User: How does a binder grip an exposed strand edge, where backbone groups need hydrogen-bond partners and oily side chains need cover? That is the problem on this DUF4912 domain-containing protein from Bacillaceae.

Target: MKVKPADKRSVDEPAIRMLFRQPNSLVATWDIHPSWKKRLEEMFNIPWSDLPFALRLYDVTEREVKDDGLDSYVDYGINQESGQWIIFGIERGRTYCVDLGVRMLGGRFYPITRSNPVEVPS

Starting minibinder: MEELFKEIIKEFKLFDKNPKLLKESRKYAKKNGKKFQIKVAGELKRKGSDKTKTIYALEIDDPDTDISLEEIYSILKKLILAFLKQ

A model of the two together, with the target as the first chain:
């Protein structure tokens, strides 16, 4: 059963991956295929150069959705031409993931793709 | 190298406290043909704790760039020294 036929999983879908790098950092890498540039422009009615891309970093170690369903997170604006973040200041023993997305007016975040979770060694 | 990592964190904290250093990082990247920026990304708070963790990042254009901790430290150090000479 197809619920979202416009969501293609074939070649060059947006992807973000994350890995732990010793002694205590994360490396997030991402790529957005040119075919998605037009789709995102049409979806948001915003030119590519003006799309407010952001990374949203989550601490997902023990999330129970009891406090209104909001996760512990922080958002970072990114340049359209960027493809990598090396992230510092993370806490040992915690698990993180990151979303690549668009932060719309009013603060609403539209996720495009989510990384694998990464457990930081104690 | 744990000592190098600690030095890198100390240097990121200086960028947090000094917007001119952030501006200088952009000039350095442009001058050296590197497409990167230093970011003070914000504070991440854990549920059930009053403590926050400040998150810093180096944003890089090329996802295949492999930059070592030594190179990161060298960049941060040069920027700080250049700033102090002003």
């Amino acid at each position: 059963m197809k619920v979202k036929p416009a969501d293609k999983r074939s070649v060059d879908e947006p992807a973000i991956r994350m890995l732990f790098r010793q002694p205590n950092s994360l490396v997030a890498t991402w790529d957005i295929h040119p075919s998605w540039k037009k789709r995102l422009e049409e979806m948001f009615n915003i030119p590519w150069s003006d799309l407010p891309f952001a990374l949203r970093l989550y601490d997902v170690t023990e999330r129970e959705v009891k406090d209104d369903g909001l996760d512990s997170y922080v958002d970072y604006g990114i340049n359209q031409e960027s493809g990598q973040w090396i992230i510092f200041g993370i806490e040992r023993g915690r698990t993180y993931c990151v979303d690549l997305g668009v932060r719309m007016l009013g603060g609403r975040f539209y996720p495009i793709t989510r990384s694998n979770p990464v457990e930081v060694p104690s | 190298m744990e000592e190098l990592f600690k030095e890198i964190i100390k240097e990121f904290k200086l960028f947090d406290k000094n917007p001119k250093l952030l501006k200088e990082s952009r000039k350095y990247a442009k001058k050296n043909g590197k497409k990167f920026q230093i970011k003070v990304a914000g504070e991440l708070k854990r549920k059930g704790s009053d403590k926050t963790k400040t998150i810093y990042a180096l944003e890089i254009d090329d996802p295949d760039t492999d930059i070592s901790l030594e190179e990161i430290y060298s960049i941060l150090k040069k920027l700080i020294l250049a700033f102090l000479k002003q």

Expert: The starting design pairs its second strand with that edge and lays helices alongside. The structures and binding effects here are a model's predictions, presumably sensible but not measured.

User: What happens with Glu2Thr, Gly42Trp and Tyr56Ile in the binder?

Expert: Glu2 touches target Pro23 and forms a salt bridge with target Arg92. Gly42 grazes target Val74 and Tyr76, while Tyr56 pairs backbones with target Phe88 and rests against it. Predicted affinity falls sharply. The variant has no reliable pose, so the cause is unclear.

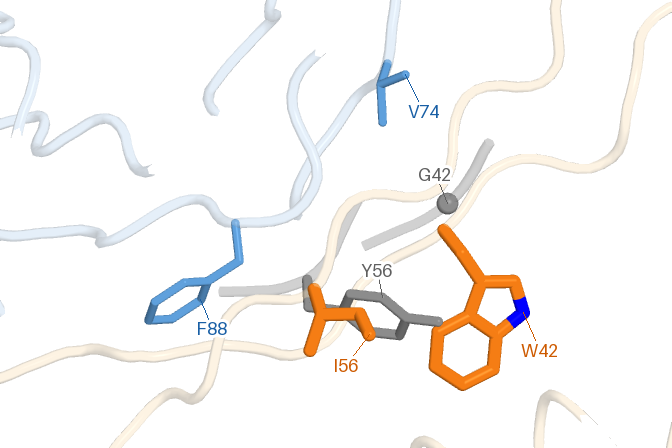
Tyr56Ile and Gly42Trp near target Val74 and Phe88, with old side chains gray, new ones orange and target residues blue. Throughout, dashed lines are the polar contacts of just the one model drawn; the text follows the consensus of the predictions, so the two can differ.

User: And Tyr56Asn, Asp62Leu and Ile67Phe?

Expert: Besides Tyr56's hold on target Phe88, the backbones of Asp62 and Ile67 hydrogen-bond to target Gln84 and Arg21, respectively. These replacements are predicted to weaken binding greatly, leaving the pose uncertain. Asparagine may cover Phe88 poorly, but its effect is not isolated.

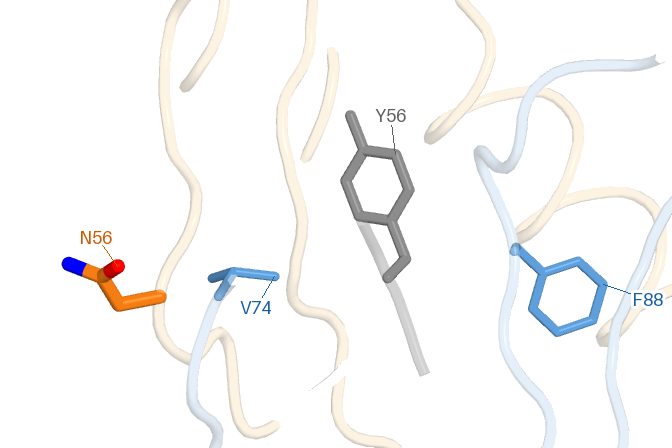
Tyr56Asn, overlaid on the earlier pose, with target Val74 and Phe88.

User: What about Tyr56Trp, Pro63Ser and Ile67Met?

Expert: Tyr56 and Ile67 meet target Phe88 and Arg21, while Pro63 touches target Gly83 and bonds through its backbone to target Gln84. Predicted affinity falls steeply, with no dependable pose. Tryptophan might crowd the interface, or serine might loosen the loop.

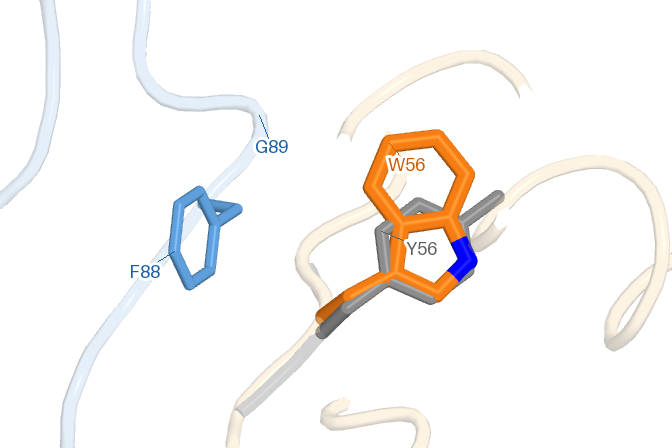
Tyr56Trp beside target Phe88 and Gly89.

User: How do Phe5Asn, Phe12Leu and Arg46Leu fare?

Expert: Both phenylalanines touch target Phe88, and Phe5 also meets target Pro23 and Asn24. Arg46 forms a salt bridge with target Glu91 but lies against the like-charged target Arg94. Predicted affinity rises, making this the best design so far.

Asn5 keeps the Pro23 and Asn24 contacts, Leu12 still covers Phe88, and Leu46 rests against Glu91 and Arg94. Binder Lys47 gains a backbone hydrogen bond to target Asp59. Relief of charge repulsion may help, though the credit belongs to the set.

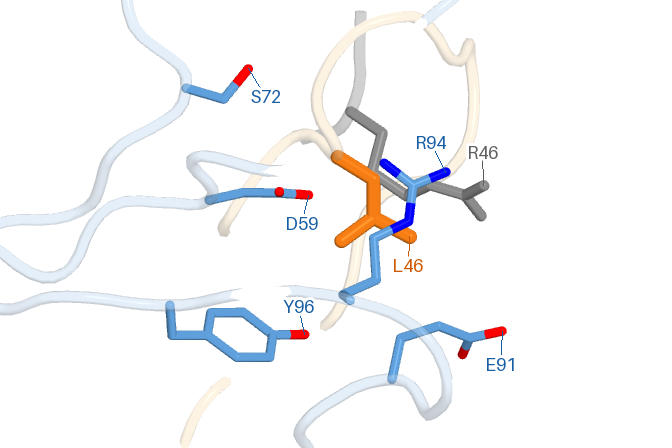
Arg46Leu among target Asp59, Ser72, Glu91, Arg94 and Tyr96.

User: Building on that, what of Ile8Gly, Lys45Leu and Asp61Tyr?

Expert: Ile8 touches target Phe88. Lys45 pairs with the charge of target Asp68 and bonds through its backbone to target Ser72. Asp61 touches target Glu81 and pairs backbones with target Gly83. The combination is predicted to weaken binding severely, and no clear pose emerges. Glycine in a helix and a forfeited salt bridge are both plausible costs.

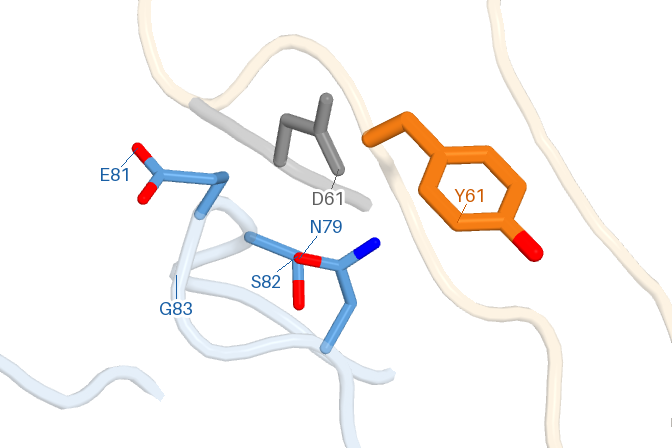
Asp61Tyr near target Asn79, Glu81, Ser82 and Gly83.

User: Suppose the replacements are Leu12Ser, Lys51Ser and Pro63Lys.

Expert: Leu12 covers target Phe88, Lys51 forms a salt bridge with target Glu91, and Pro63 meets target Gly83 and Gln84. There is a large fall in predicted affinity, without a trustworthy pose. Losing oily cover, charge pairing or loop stiffness could each contribute.

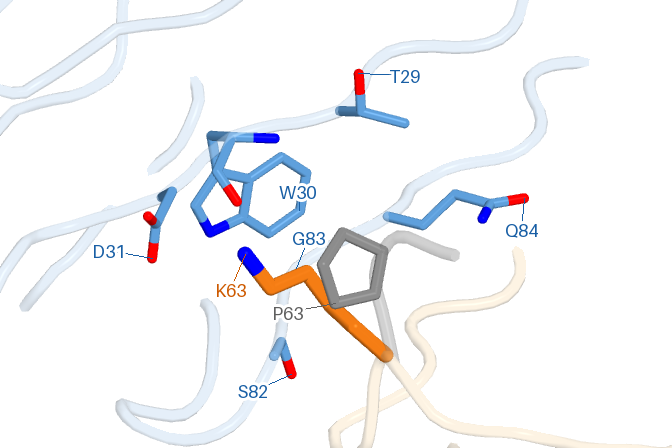
Pro63Lys, overlaid on the earlier pose, near target Thr29, Gly83 and Gln84.

User: What does Leu58Ile do alone?

Expert: Leu58 pairs backbones with target Ile86. The replacement is predicted to strengthen binding, and this becomes the best design so far. The pairing remains, while binder Ala41, Ile55 and Ile72 gain contacts with target Tyr76, Val74 and Phe88, respectively. Isoleucine branches close to the backbone and favors strands, so it may steady this one and settle its neighbors.

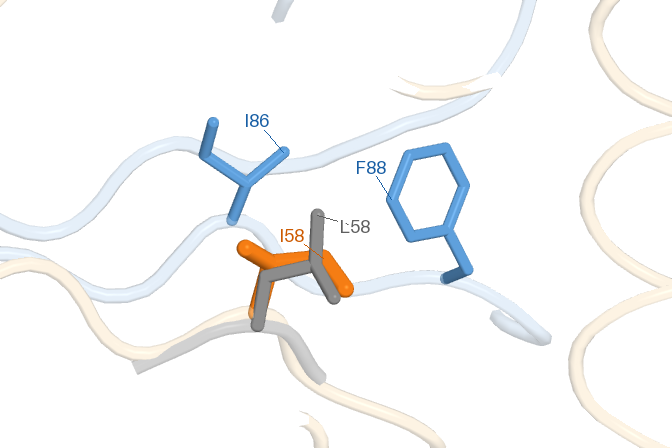
Leu58Ile beside target Ile86 and Phe88.

User: With that carried forward, what about Gly42Tyr, Gly48Arg and Thr65Tyr?

Expert: Gly42 grazes target Val74, Gly48 has no lasting contact, and Thr65's backbone bonds to target Gln84. Predicted affinity falls a long way. The new side chains add no firm contacts. Despite some packing gains elsewhere, binder Ala41 leaves target Trp85, and binder Leu46 leaves target Glu91 and Arg94. The added bulk may shift the first strand and its loop.

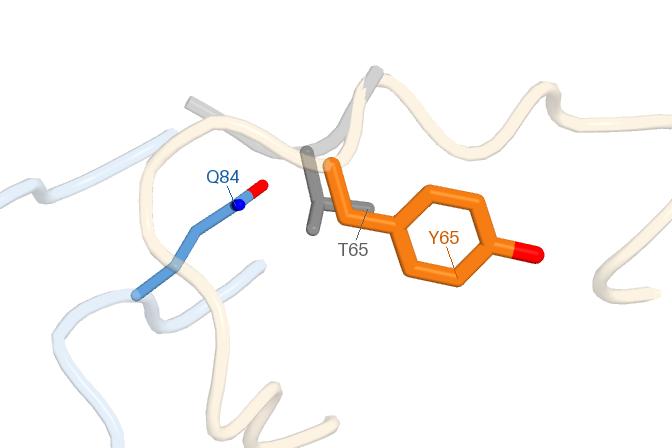
Thr65Tyr beside target Gln84.

User: And Leu12Gln?

Expert: Leu12 lies against target Phe88. Glutamine is predicted to weaken binding drastically, and the pose becomes unreliable. A polar amide probably suits this oily spot poorly, which also fits the earlier variant carrying serine here.

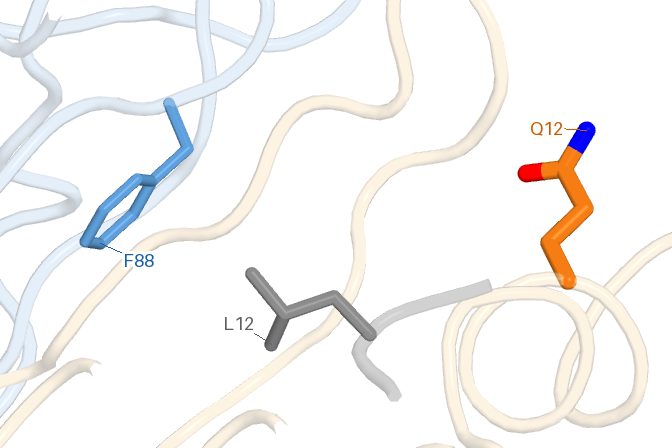
Leu12Gln, overlaid on the earlier pose, with target Phe88.

User: What about Glu59Asp in the binder?

Expert: Glu59 lies against target Ile78, Ser82 and Trp85, and hydrogen-bonds to target Asn79, Ser82 and Trp85. Predicted affinity falls sharply. Aspartate keeps the Ser82 bond and touches Trp85, but loses the rest. The charge is unchanged, so the shorter reach is the likely problem.

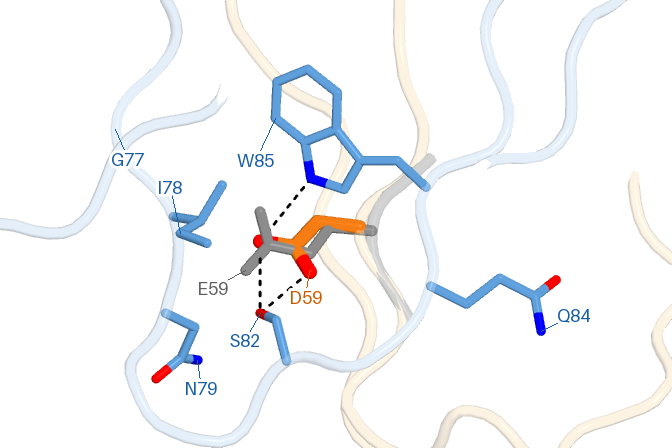
Glu59Asp among target Ile78, Asn79, Ser82 and Trp85.

User: How does Ile58Lys compare?

Expert: Ile58 pairs backbones with target Ile86. Lysine is predicted to weaken binding greatly, with no convincing pose. It could make the same backbone bond, but probably brings a charge into oily surroundings that suit leucine and isoleucine.

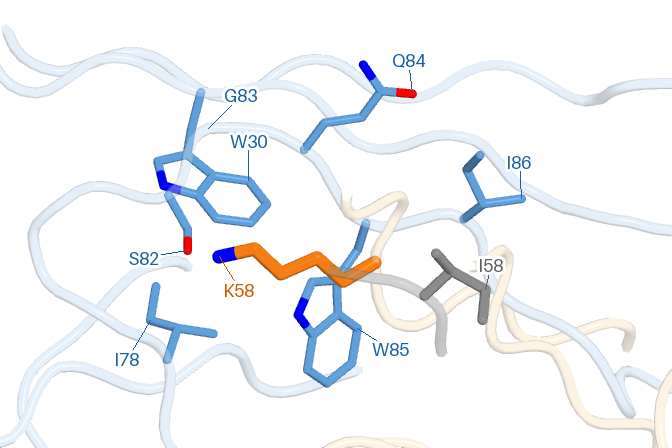
Ile58Lys, overlaid on the earlier pose, near target Gln84, Trp85 and Ile86.

User: And Leu12Ile?

Expert: The leucine covers target Phe88, and with isoleucine predicted affinity falls. Ile12 still touches that ring, which gains binder Ile9 as a neighbor but loses binder Ile72. Shape seems to matter as well as oiliness, and branching near the backbone suits a helix less well.

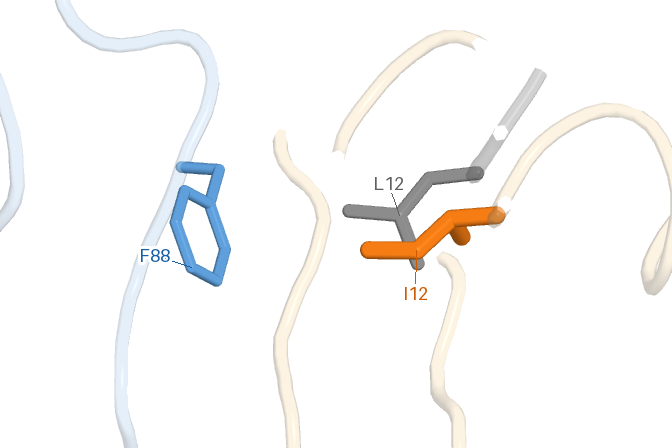
Leu12Ile beside target Phe88.

User: What does Glu43Met do?

Expert: Glu43 only brushes target Tyr73 and Val74. Predicted affinity is essentially unchanged, so the replacement is not kept. Methionine merely brushes Val74, suggesting that this side chain contributes little to the interface.

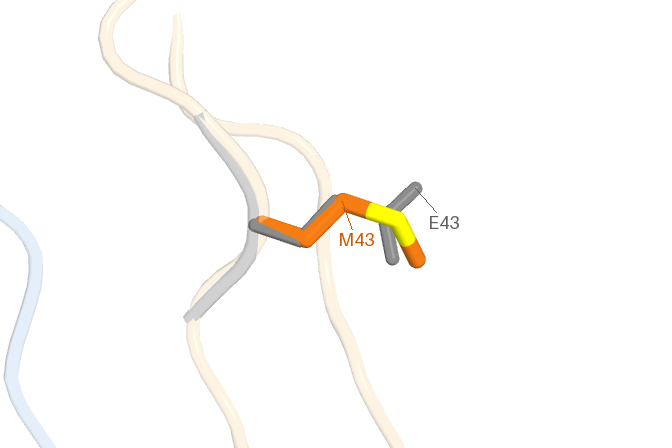
Glu43Met, with no target residue close enough to be drawn.

User: What about Lys34Ala, Ile55Val and Glu59Asp together?

Expert: Lys34 has no lasting contact, Ile55 touches target Leu57, Val74 and Ile90, and Glu59 holds the network around target Asn79. Predicted affinity falls heavily. Val55 keeps the Ile90 contact and gains a backbone bond to target Tyr76, while the new aspartate retains only its bond to target Ser82. Binder Lys45 gains salt bridges as binder Glu2 loses its own. Glu59Asp could explain the outcome, given its effect alone.

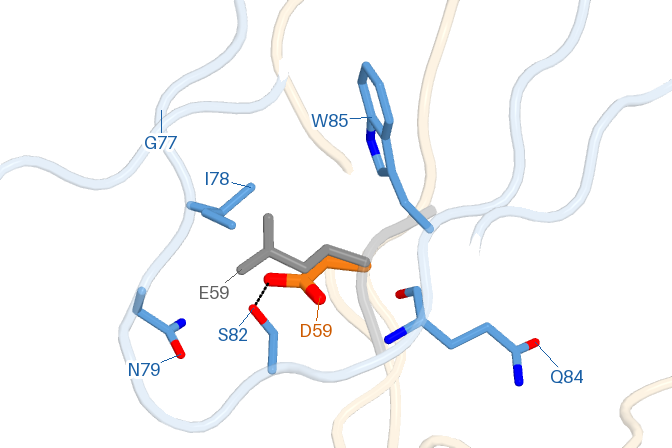
Glu59Asp near target Asn79, Ser82 and Trp85.

User: And Lys34Gly?

Expert: Lys34 sits in a loop with no steady partner on the target. Predicted affinity holds about level, and lysine stays. Glycine finds no partner either, so this side chain appears dispensable.

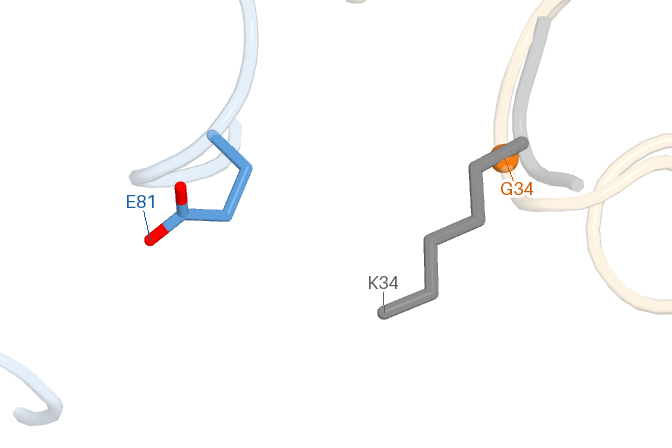
Lys34Gly near target Glu81.

User: How do Ile9Val, Lys39Gly and Ile67Leu fare?

Expert: Ile9 skims target Phe88 and Gly89. Lys39 rests on target Tyr76 and bonds to the backbone of target Gly77, while Ile67's backbone bonds to target Arg21. The set is predicted to weaken binding. Val9 packs against Phe88 and Leu67 keeps its bond, but Gly39 only grazes Tyr76, and binder Glu59 loses its bond to target Trp85. Removing the lysine is a plausible cause, though it is not isolated.

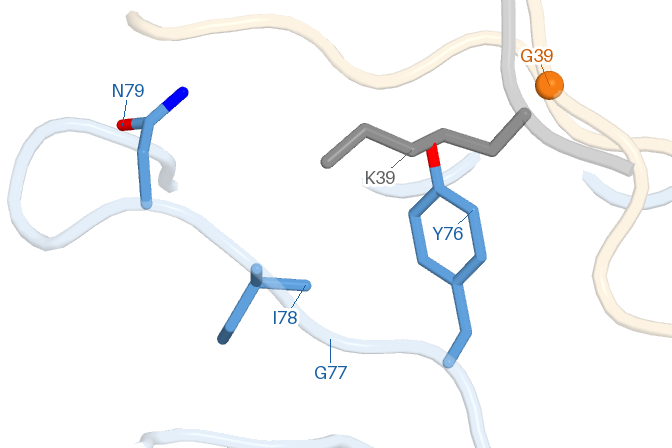
Lys39Gly near target Tyr76, Gly77, Ile78 and Asn79.

User: What of Gly48Trp, Thr65Gln and Ser68Gln?

Expert: Gly48 has no regular partner, Thr65's backbone bonds to target Gln84, and Ser68 brushes target Arg21. Predicted affinity falls steeply, and no pose is credible. The old contacts explain little, though these loops may depend on small residues for their shape.

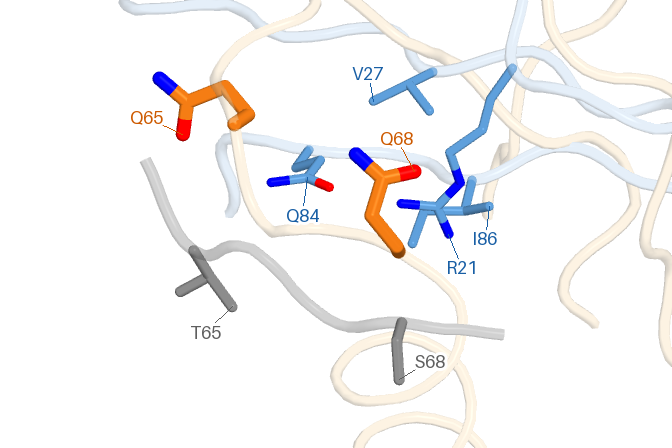
Thr65Gln and Ser68Gln, overlaid on the earlier pose, near target Arg21, Gln84 and Ile86.

User: And Glu2Tyr, Gly42Asp and Leu69Val?

Expert: Glu2 meets target Pro23 and Arg92, Gly42 grazes target Val74, and Leu69 touches target Pro23 and Phe88. Together they are predicted to weaken binding greatly. Tyr2 loses the salt bridge, and Val69 keeps only Pro23. Asp42 touches Val74 and makes a backbone bond to target Tyr76, but binder Ala41 loses target Tyr76 and Trp85, and binder Ile55 loses Val74. A side chain at position 42 may disturb the packing around it.

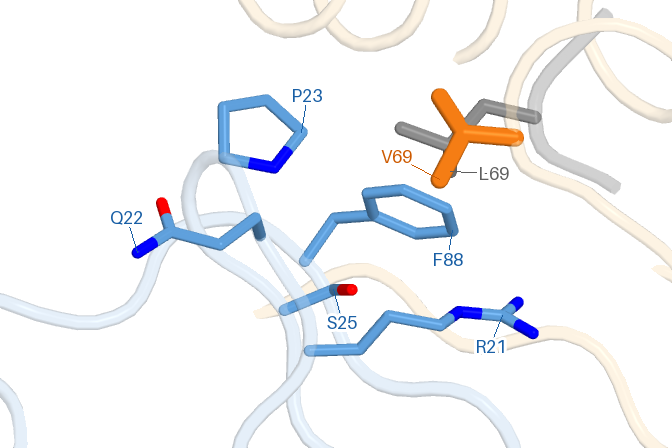
Leu69Val near target Arg21, Pro23 and Phe88.

User: What does Leu69Glu do?

Expert: Leu69 rests against target Pro23 and Phe88. Predicted affinity barely moves, so leucine stays. Glutamate touches that area only lightly, while binder Asn5 gains a bond to the backbone of target Asn24. Either that compensates or leucine's packing matters little.

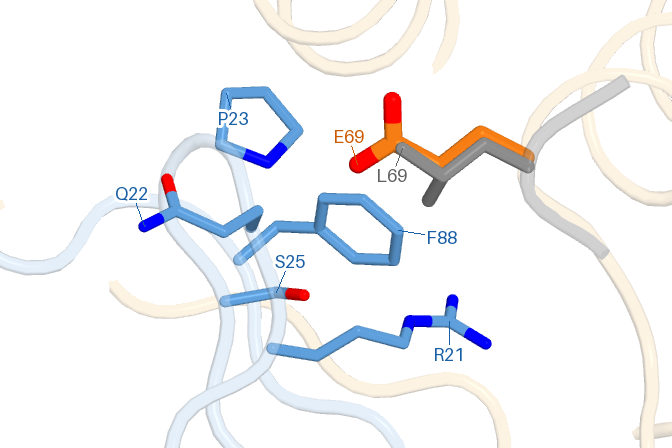
Leu69Glu near target Arg21, Gln22, Pro23, Ser25 and Phe88.

User: Which design comes out best overall?

Expert: The one carrying Phe5Asn, Phe12Leu, Arg46Leu and Leu58Ile. Its modelled interface is confident, and its predicted affinity is far above the starting design's.

Final sequence: MEELNKEIIKELKLFDKNPKLLKESRKYAKKNGKKFQIKVAGELKLKGSDKTKTIYAIEIDDPDTDISLEEIYSILKKLILAFLKQ

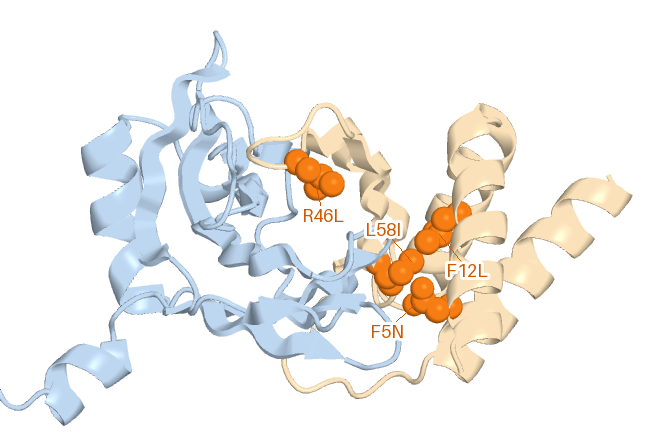
The final complex, with the target pale blue, the binder pale orange and side chains that differ from the start as orange spheres.

User: So what does this target want from a binder?

Expert: The predictions favor a strand whose positions 56, 58 and 60 pair backbones with target Phe88, Ile86, Gln84 and Gly83. On the binder, they prefer isoleucine at 58, glutamate at 59 to reach target Asn79, Ser82 and Trp85, and leucine at 12, which covers target Phe88 alongside binder Ile8 and Ile72.

Evidence from combined replacements is less certain, but supports binder Asn5, Leu46 beside target Arg94, Lys39 against target Tyr76 and Gly77, and keeping Tyr56. Binder positions 34, 43 and 69 tolerate the single replacements tried.

The predictions argue against polar or beta-branched residues at binder position 12, lysine at 58 and a shorter acid at 59. More tentatively, they favor avoiding added bulk at binder Gly42, Gly48 and Thr65.